Editing a nanobody against a PRC-barrel protein

A tyrosine on a helix of the target stands out at this site, offering a binder both a ring to lean on and a backbone to hydrogen-bond with. The target is a PRC-barrel domain-containing protein from Aerosakkonema funiforme, and the binder is a 116-residue nanobody.

Target sequence: MAFLRIDEFYPNYRKKLFGGDDIKGLAVYASGTDREIGIVLDALVDWDGRFQYLVIDTSSWGFAKKVLLPINSCLVDYEERRVYADGINKQKIQYLPDYYSTEQVDEDYEEQVRLIYEMQDANYLLAEQKQTISYHH

Starting nanobody: EVQLVESGGGLVQAGGSLRLSCAASGSISGANMAGWYRQAPGKQRVVVASILGDGYLLYSNSVKGRFTISRDNAKNTVYLQMNSLKPEDTAVYYCWLVTKSRKLYWGQGTQVTVSS

The predicted pose of the binder on its target:
């Protein structure tokens, strides 16, 4: 399935979809922290206009790359002008594929993104086991 | 063009263990990432575990604390140690590999059946 940039699908989307607000330029934070990881550069929609991905500039974390963030892995807060990304860290950004254009985003590309975002870090597993042990002692 | 062949599946009682192996036909040294997914009958495929190129480990919530992924670059093999197996772990397990050049390959699968 091909994707479109939000401007290509709906050139005046800010006036119609967000009451004048724009998803582009929102700061992206790792969920549950005050750590800004990047800025939203673009949004990708399917042919029905449903948001699928945000394009994130990760230079705030020292990477010279843009990555896709699945919309289902984030929470957009227009009041605070922030996006909170679930389950992102520097190790994941390092291994995510670079984004340059929508033509690049085929099924293979999407699967590589999914193979990273659908899982928990090993450190999370260790912390959860520690909490379980504490309740039993 | 990398071929992946899984082995080590079988029938095991709940609480038991299995070790899956995934042999690659080419070098896995420098691979971007490798891992496992599974598919139960009538269900969508779900990712189980990943190992990134630097050795960083990722697991799904459903297998955390029970499964361990590892790799042996000298043998071009990726492993999945499955402990404390449950009937809901019953599925065909497939390995996958993303090479240095970011090509994604899938294996043909090995059946794991966990009886109660």
């Amino acid at each position: 399935m091909a994707f479109l940039r939000i401007d290509e699908f709906y050139p005046n989307y800010r006036k119609k979809l967000f009451g004048g607000d724009d998803i582009k330029g929102l700061a992206v934070y790792a969920s549950g922290t005050d750590r800004e990881i990047g800025i939203v550069l673009d949004a990708l929609v399917d042919w029905d206009g449903r948001f699928q991905y945000l394009v994130i500039d990760t230079s705030s974390w020292g990477f010279a790359k843009k990555v896709l963030l699945p919309i289902n892995s984030c929470l957009v807060d227009y009041e605070e002008r922030r996006v909170y990304a679930d389950g992102i860290n520097k190790q994941k950004i390092q291994y995510l594929p670079d984004y340059y254009s929508t033509e690049q985003v085929d099924e293979d590309y999407e699967e590589q993104v999914r193979l990273i975002y659908e899982m928990q870090d090993a450190n999370y597993l260790l912390a959860e086991q520690k909490q379980t042990i504490s309740y039993h002692h | 063009e990398v071929q992946l062949v899984e082995s080590g599946g079988g029938l095991v009682q709940a609480g038991g263990s299995l070790r899956l192996s995934c042999a690659a036909s080419g070098s896995i040294s420098g691979a971007n990432m490798a891992g496992w997914y599974r598919q139960a009958p009538g269900k969508q495929r779900v990712v189980v575990a990943s190992i990134l190129g630097d050795g960083y480990l990722l697991y799904s919530n459903s297998v955390k604390g029970r499964f361990t992924i590892s790799r042996d670059n000298a043998k071009n093999t990726v492993y999945l140690q499955m402990n404390s197996l449950k009937p809901e772990d019953t599925a065909v397990y497939y390995c996958w590999l993303v090479t240095k050049s970011r090509k994604l390959y899938w294996g043909q699968g090995t059946q794991v059946t966990v009886s109660s």

Numbering runs sequentially along each chain and follows no antibody scheme. All structures and all shifts in binding described here are computed, and none has been checked by experiment.

The tyrosine is target Tyr95, which initially meets binder Asn32 in CDR1, Leu52 and Asp54 in CDR2, and Arg102 in CDR3. Nearby, the target presents acidic Asp108 and Glu111, hydrophobic Leu115 and Ile116, and a loop running from Met119 to Asp121. Each candidate makes one edit to the working design, the best so far, and is judged against it.

1. What does Asn32Arg do in CDR1? Result: predicted affinity decreases. Asparagine hydrogen-bonds to the backbone of target Tyr95. Arginine keeps that link, leans on the same residue and also bonds to the backbone of target Gln94, but it brings a positive charge close to target Lys65. Meanwhile, binder Arg102 trades its contacts with target Tyr95, Leu96 and Pro97 for a salt bridge to target Asp98. Repulsion and this rearrangement may outweigh the gains. Asn32 stays.

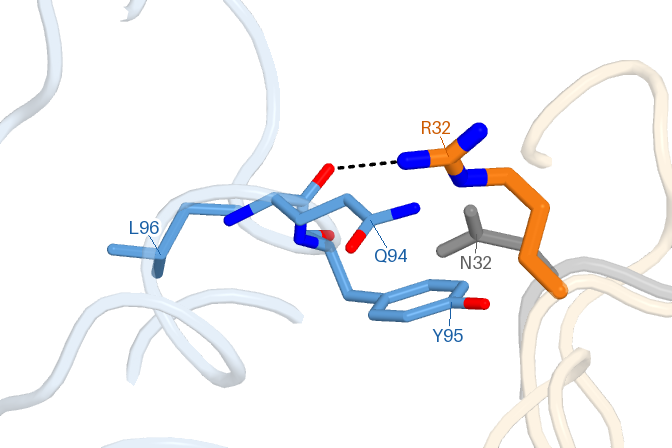
Asn32Arg, with the old side chain in gray, the new one in orange, and target Gln94, Tyr95 and Leu96 in blue. These views use one predicted model apiece and draw its polar contacts as dashes; a bond that most other predictions lack is treated as absent in the text.

2. How does Leu104Ser fare in CDR3? Result: the predicted effect is positive. Leucine rests against target Glu111 and Leu115, whereas serine only grazes target Asp108. Elsewhere, binder Leu52 gains contact with target Ile116, and the packing around target Leu115 is redistributed. A small polar residue plausibly suits this acidic stretch of helix better than a bulky hydrophobic one. Ser104 enters the working design.

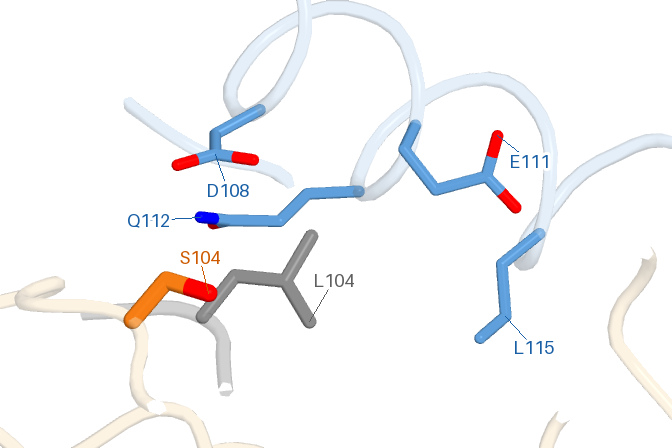
Leu104Ser beside target Asp108, Glu111, Gln112 and Leu115.

3. What follows from Tyr56Arg in CDR2? Result: predicted affinity decreases sharply. Tyrosine hydrogen-bonds to target Asn89 and Asp121 while lying against Gln91, Lys92 and Asp121. With arginine, the nanobody cannot be placed reliably, so there are no new contacts to read. Although arginine could in principle pair with the aspartate, it probably cannot replace a rigid ring tipped with a hydroxyl. Tyr56 is retained.

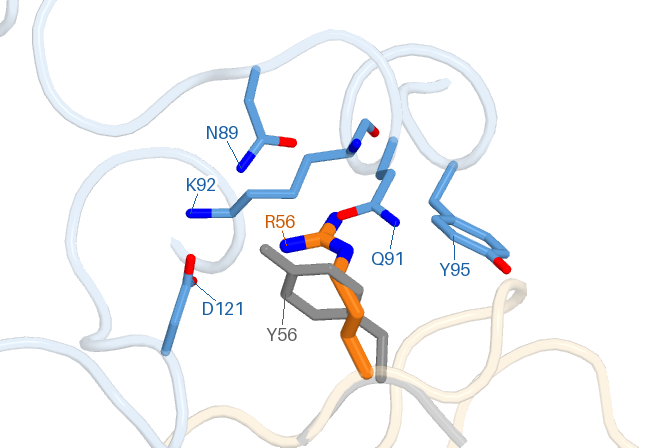
Tyr56Arg laid onto the earlier pose, with target Asn89, Gln91, Lys92 and Asp121.

4. Does Ser50Leu in CDR2 change the prediction? Result: predicted affinity is about the same. Serine touches target Leu115, and leucine reaches Met119 as well. However, binder Asn32 loses its hydrogen bond to the target Tyr95 backbone, and binder Asn61 leaves target Gln120. The added hydrophobic contact may be offset by these losses. The working design keeps serine.

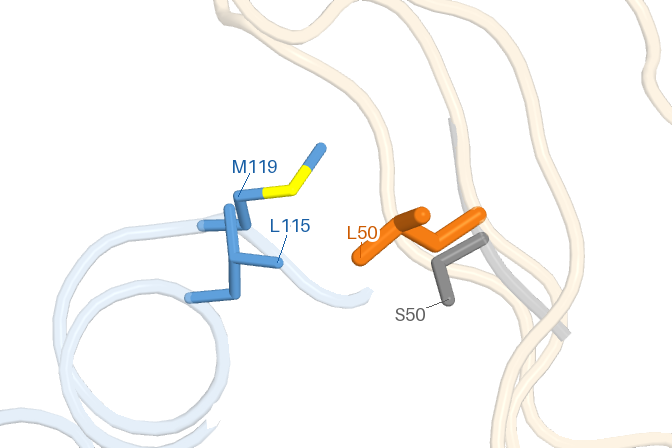
Ser50Leu next to target Leu115 and Met119.

5. What happens with Met33Arg in CDR1? Result: the predicted effect is strongly negative. Methionine nestles against target Gln112 and Ile116, while the arginine candidate yields no dependable binding arrangement. A likely reason is the cost of drawing a charged group out of water into a partly hydrophobic spot. Met33 remains.

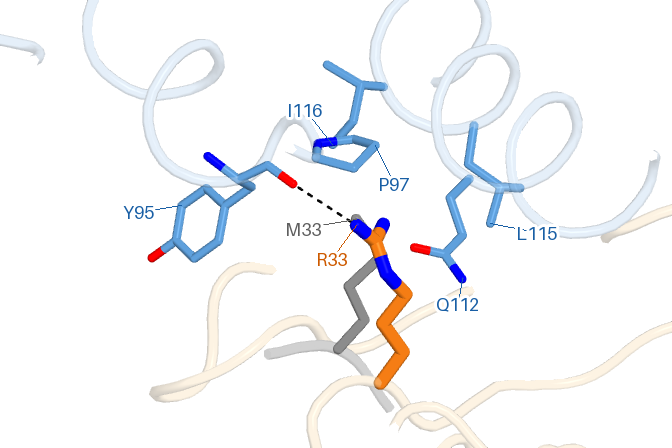
Met33Arg among target Tyr95, Pro97, Gln112, Leu115 and Ile116.

6. How does the design respond to Leu52Lys in CDR2? Result: there is a large decrease in predicted affinity. Leucine bridges target Tyr95 and Ile116, and with lysine the position of the nanobody becomes uncertain. Lysine has a long hydrocarbon stem, but its charged tip presumably fits poorly between an aromatic ring and an aliphatic side chain. Leu52 is kept.

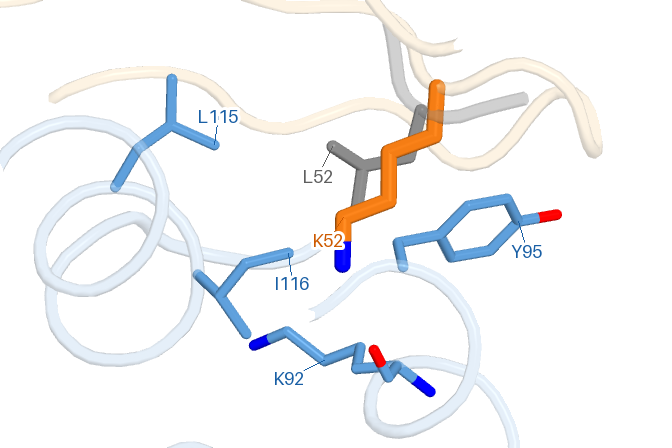
Leu52Lys overlaid on the earlier pose, near target Lys92, Tyr95, Leu115 and Ile116.

7. What comes of Leu58Ile, an exchange of isomers in CDR2? Result: the predicted effect is negative. Leucine contacts target Met119 and Asp121, whereas isoleucine contacts Leu115, Met119 and Gln120. Hydrogen bonds disappear elsewhere, from binder Tyr56 to target Asn89 and from binder Asn32 to the target Tyr95 backbone. Moving the side chain's branch closer to the backbone seems enough to disturb other contacts, even with hydrophobic character preserved. The edit is dropped.

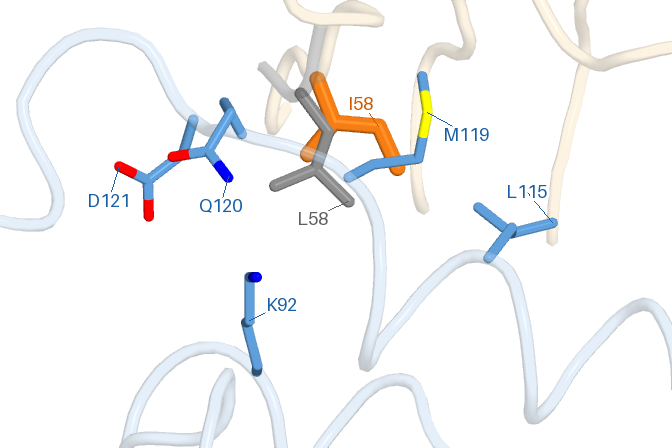
Leu58Ile with target Leu115, Met119, Gln120 and Asp121.

8. Where does Tyr59Asp in CDR2 lead? Result: predicted affinity increases. Both residues form a backbone-to-backbone hydrogen bond with target Gln120 and touch Ala122, so the ring is not needed for either contact. Binder Val47 gains contact with target Leu115, and binder Ser50 with target Met119, but other interactions lapse. The contacts do not clearly explain the gain. Asp59 joins Ser104 in the working design.

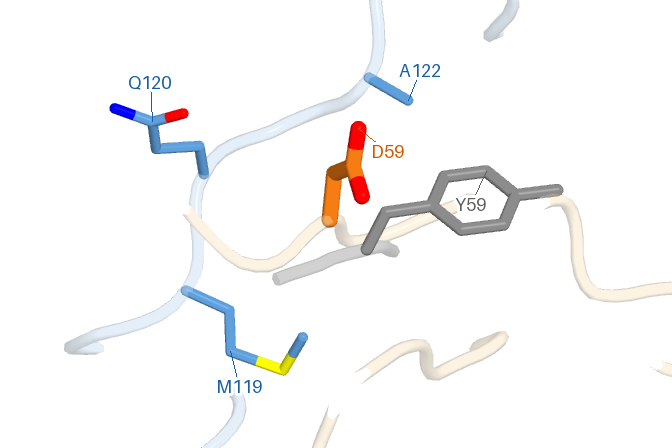
Tyr59Asp alongside target Met119, Gln120 and Ala122.

9. What is the effect of Ser101Pro in CDR3? Result: predicted affinity is essentially unchanged. Neither residue makes lasting contact with the target, though binder Trp96 loses touch with target Glu111. Proline restricts the backbone, a constraint this loop appears to accept without benefit. Ser101 stays.

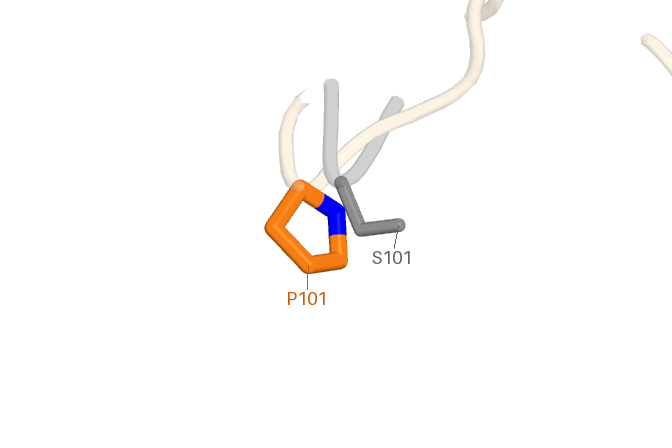
Ser101Pro, with no target residue close enough to draw.

10. How does Gly53Asp in CDR2 turn out? Result: predicted affinity decreases steeply. Glycine merely brushes target Tyr95, yet no trustworthy complex emerges with aspartate. There may be no room for a side chain, or the loop may need a backbone shape that glycine adopts most easily. A residue with little contact can still matter, and Gly53 is retained.

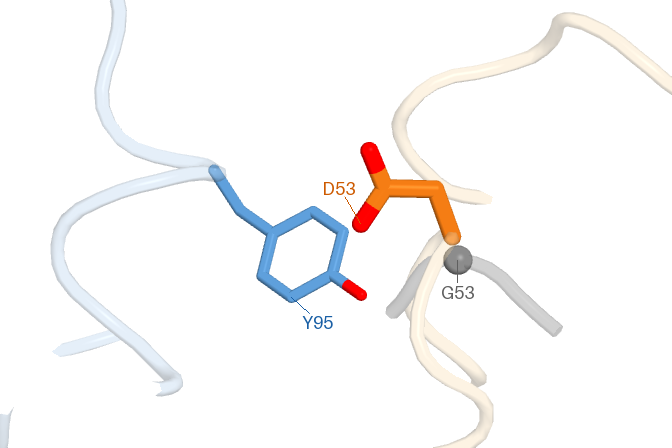
Gly53Asp laid onto the earlier pose beside target Tyr95.

11. What does Ser104Tyr bring to CDR3? Result: the predicted effect is large and negative. Serine is only just in reach of target Asp108, while tyrosine presses against both Asp108 and Glu111. At the same time, binder Trp96 loses its contacts with target Glu111 and Gln112. The ring may crowd the acidic helix face and unsettle the packing next to it. The working design keeps Ser104.

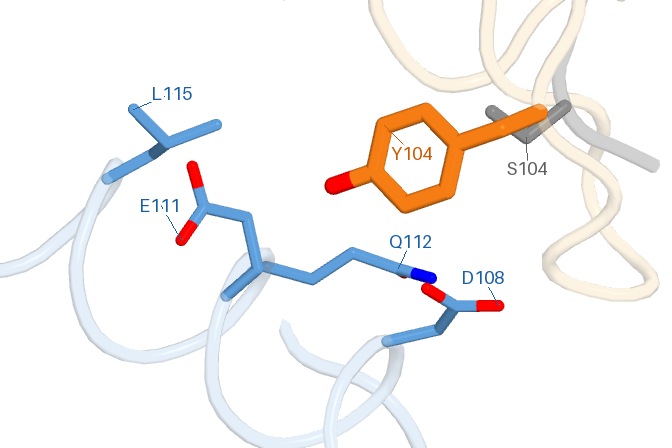
Ser104Tyr, with the old binder laid onto the new pose, near target Asp108, Glu111, Gln112 and Leu115.

12. What happens when CDR2 takes Tyr56Asn? Result: predicted affinity decreases. The tyrosine's hydrogen bonds to target Asn89 and Asp121 vanish along with its packing, and asparagine instead makes a backbone-to-backbone bond with target Ala122. The nanobody shifts on the target, and binder Val47 and Ser50 both leave target Met119. Asparagine is probably too short to span the same partners. Taken with the arginine candidate, this suggests that both shape and hydrogen bonding matter here, and Tyr56 remains.

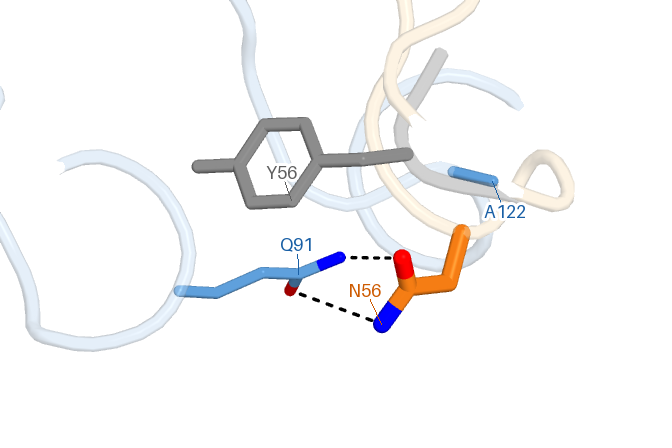
Tyr56Asn, with the old binder superimposed on the new pose, beside target Gln91 and Ala122.

13. How does Ser50Val fare in CDR2? Result: the predicted effect is positive. In the current working design, serine touches only target Met119, whereas valine contacts both Leu115 and Met119. Binder Leu58 also regains target Asp121. Leucine at position 50 reaches the same hydrophobic pair without a net gain, so valine's compact shape may be the advantage, although the two edits are made in slightly different backgrounds. Val50 is carried forward.

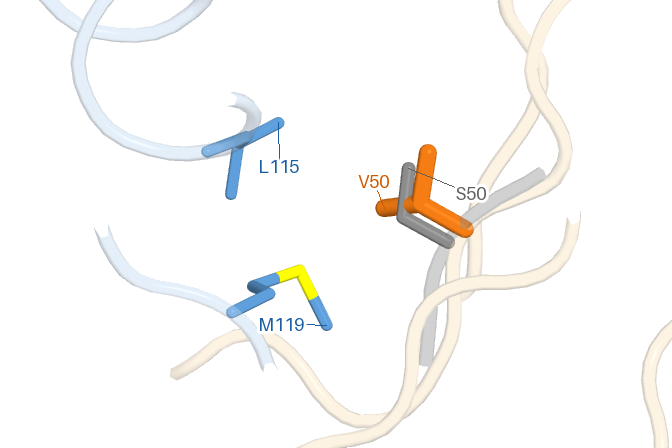
Ser50Val next to target Leu115 and Met119.

14. Does Lys100Gly in CDR3 alter the picture? Result: the predicted effect is roughly neutral. Neither lysine nor glycine holds a steady contact with the target. Binder Asn32 loses its bond to the target Tyr95 backbone, apparently at little net cost. The working design retains Lys100.

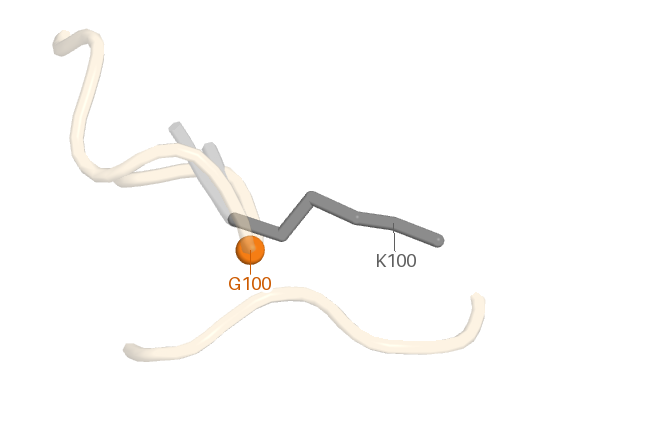
Lys100Gly, with no target residue near enough to be shown.

15. What does Ser104Leu do, restoring the original CDR3 residue alongside Val50 and Asp59? Result: predicted affinity decreases greatly. By now serine hydrogen-bonds to target Asp108, and leucine gives that up to lie against Glu111 and Leu115. Binder Tyr37, Val50 and Leu52 lose their contacts with target Glu111, Leu115 and Ile116, respectively. Like the tyrosine candidate, this suggests that bulk at position 104 interferes with how the rest of the nanobody sits. Ser104 stays.

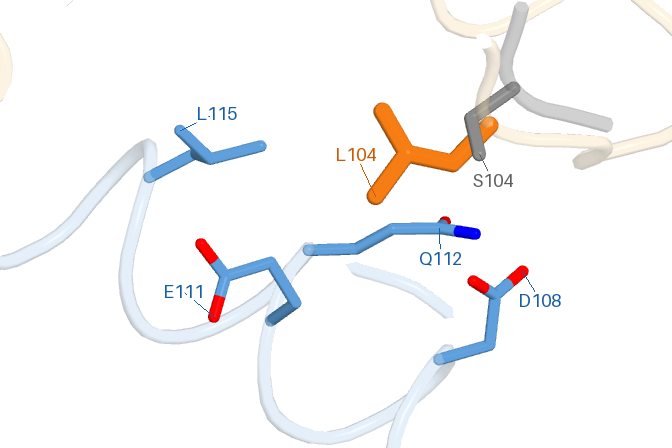
Ser104Leu beside target Asp108, Glu111, Gln112 and Leu115.

The best design overall is candidate 13, which carries Ser50Val + Tyr59Asp + Leu104Ser. Its predicted affinity is far higher than that of the starting nanobody, and its interface is modelled with confidence.

Final nanobody: EVQLVESGGGLVQAGGSLRLSCAASGSISGANMAGWYRQAPGKQRVVVAVILGDGYLLDSNSVKGRFTISRDNAKNTVYLQMNSLKPEDTAVYYCWLVTKSRKSYWGQGTQVTVSS

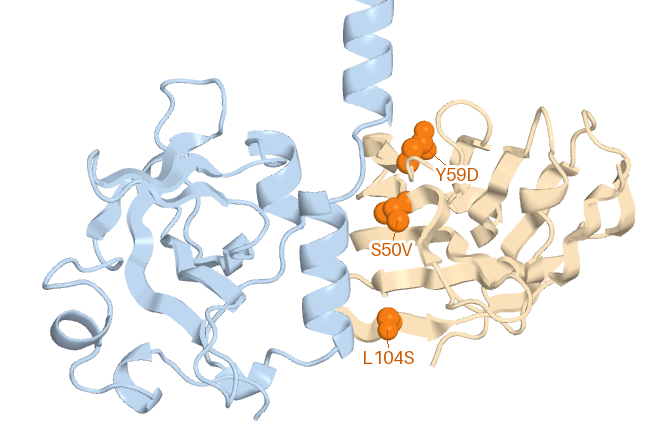
The whole final complex, with the target in pale blue, the binder in pale orange and the side chains that differ from the start as orange spheres.

For this target, the predictions favor a hydrophobic center with well-fitted side chains. Binder Val47 and a compact Val50 cover target Leu115 and Met119, binder Met33 and Leu52 meet target Ile116, and binder Trp96 lies against target Gln112 and Leu115. Target Tyr95 receives packing from binder Leu52 and hydrogen bonds to its backbone from binder Asn32 and Arg102.

Around that center, they favor precise polar contacts: tyrosine at binder position 56 to reach target Asn89 and Asp121, a small serine at 104 facing target Asp108, and framework Tyr37 bonding to target Glu111. Binder positions 57 and 59 pair backbone to backbone with target Ala122 and Gln120, with aspartate preferred to tyrosine at 59 for reasons that remain unclear.

On the binder, the predictions argue against positive charge at 32, 33, 52 or 56, asparagine at 56, aspartate in place of Gly53, isoleucine in place of Leu58, and bulky residues at 104. Positions 100 and 101 make no steady contact with the target, and the edits tried there leave predicted affinity about where it is.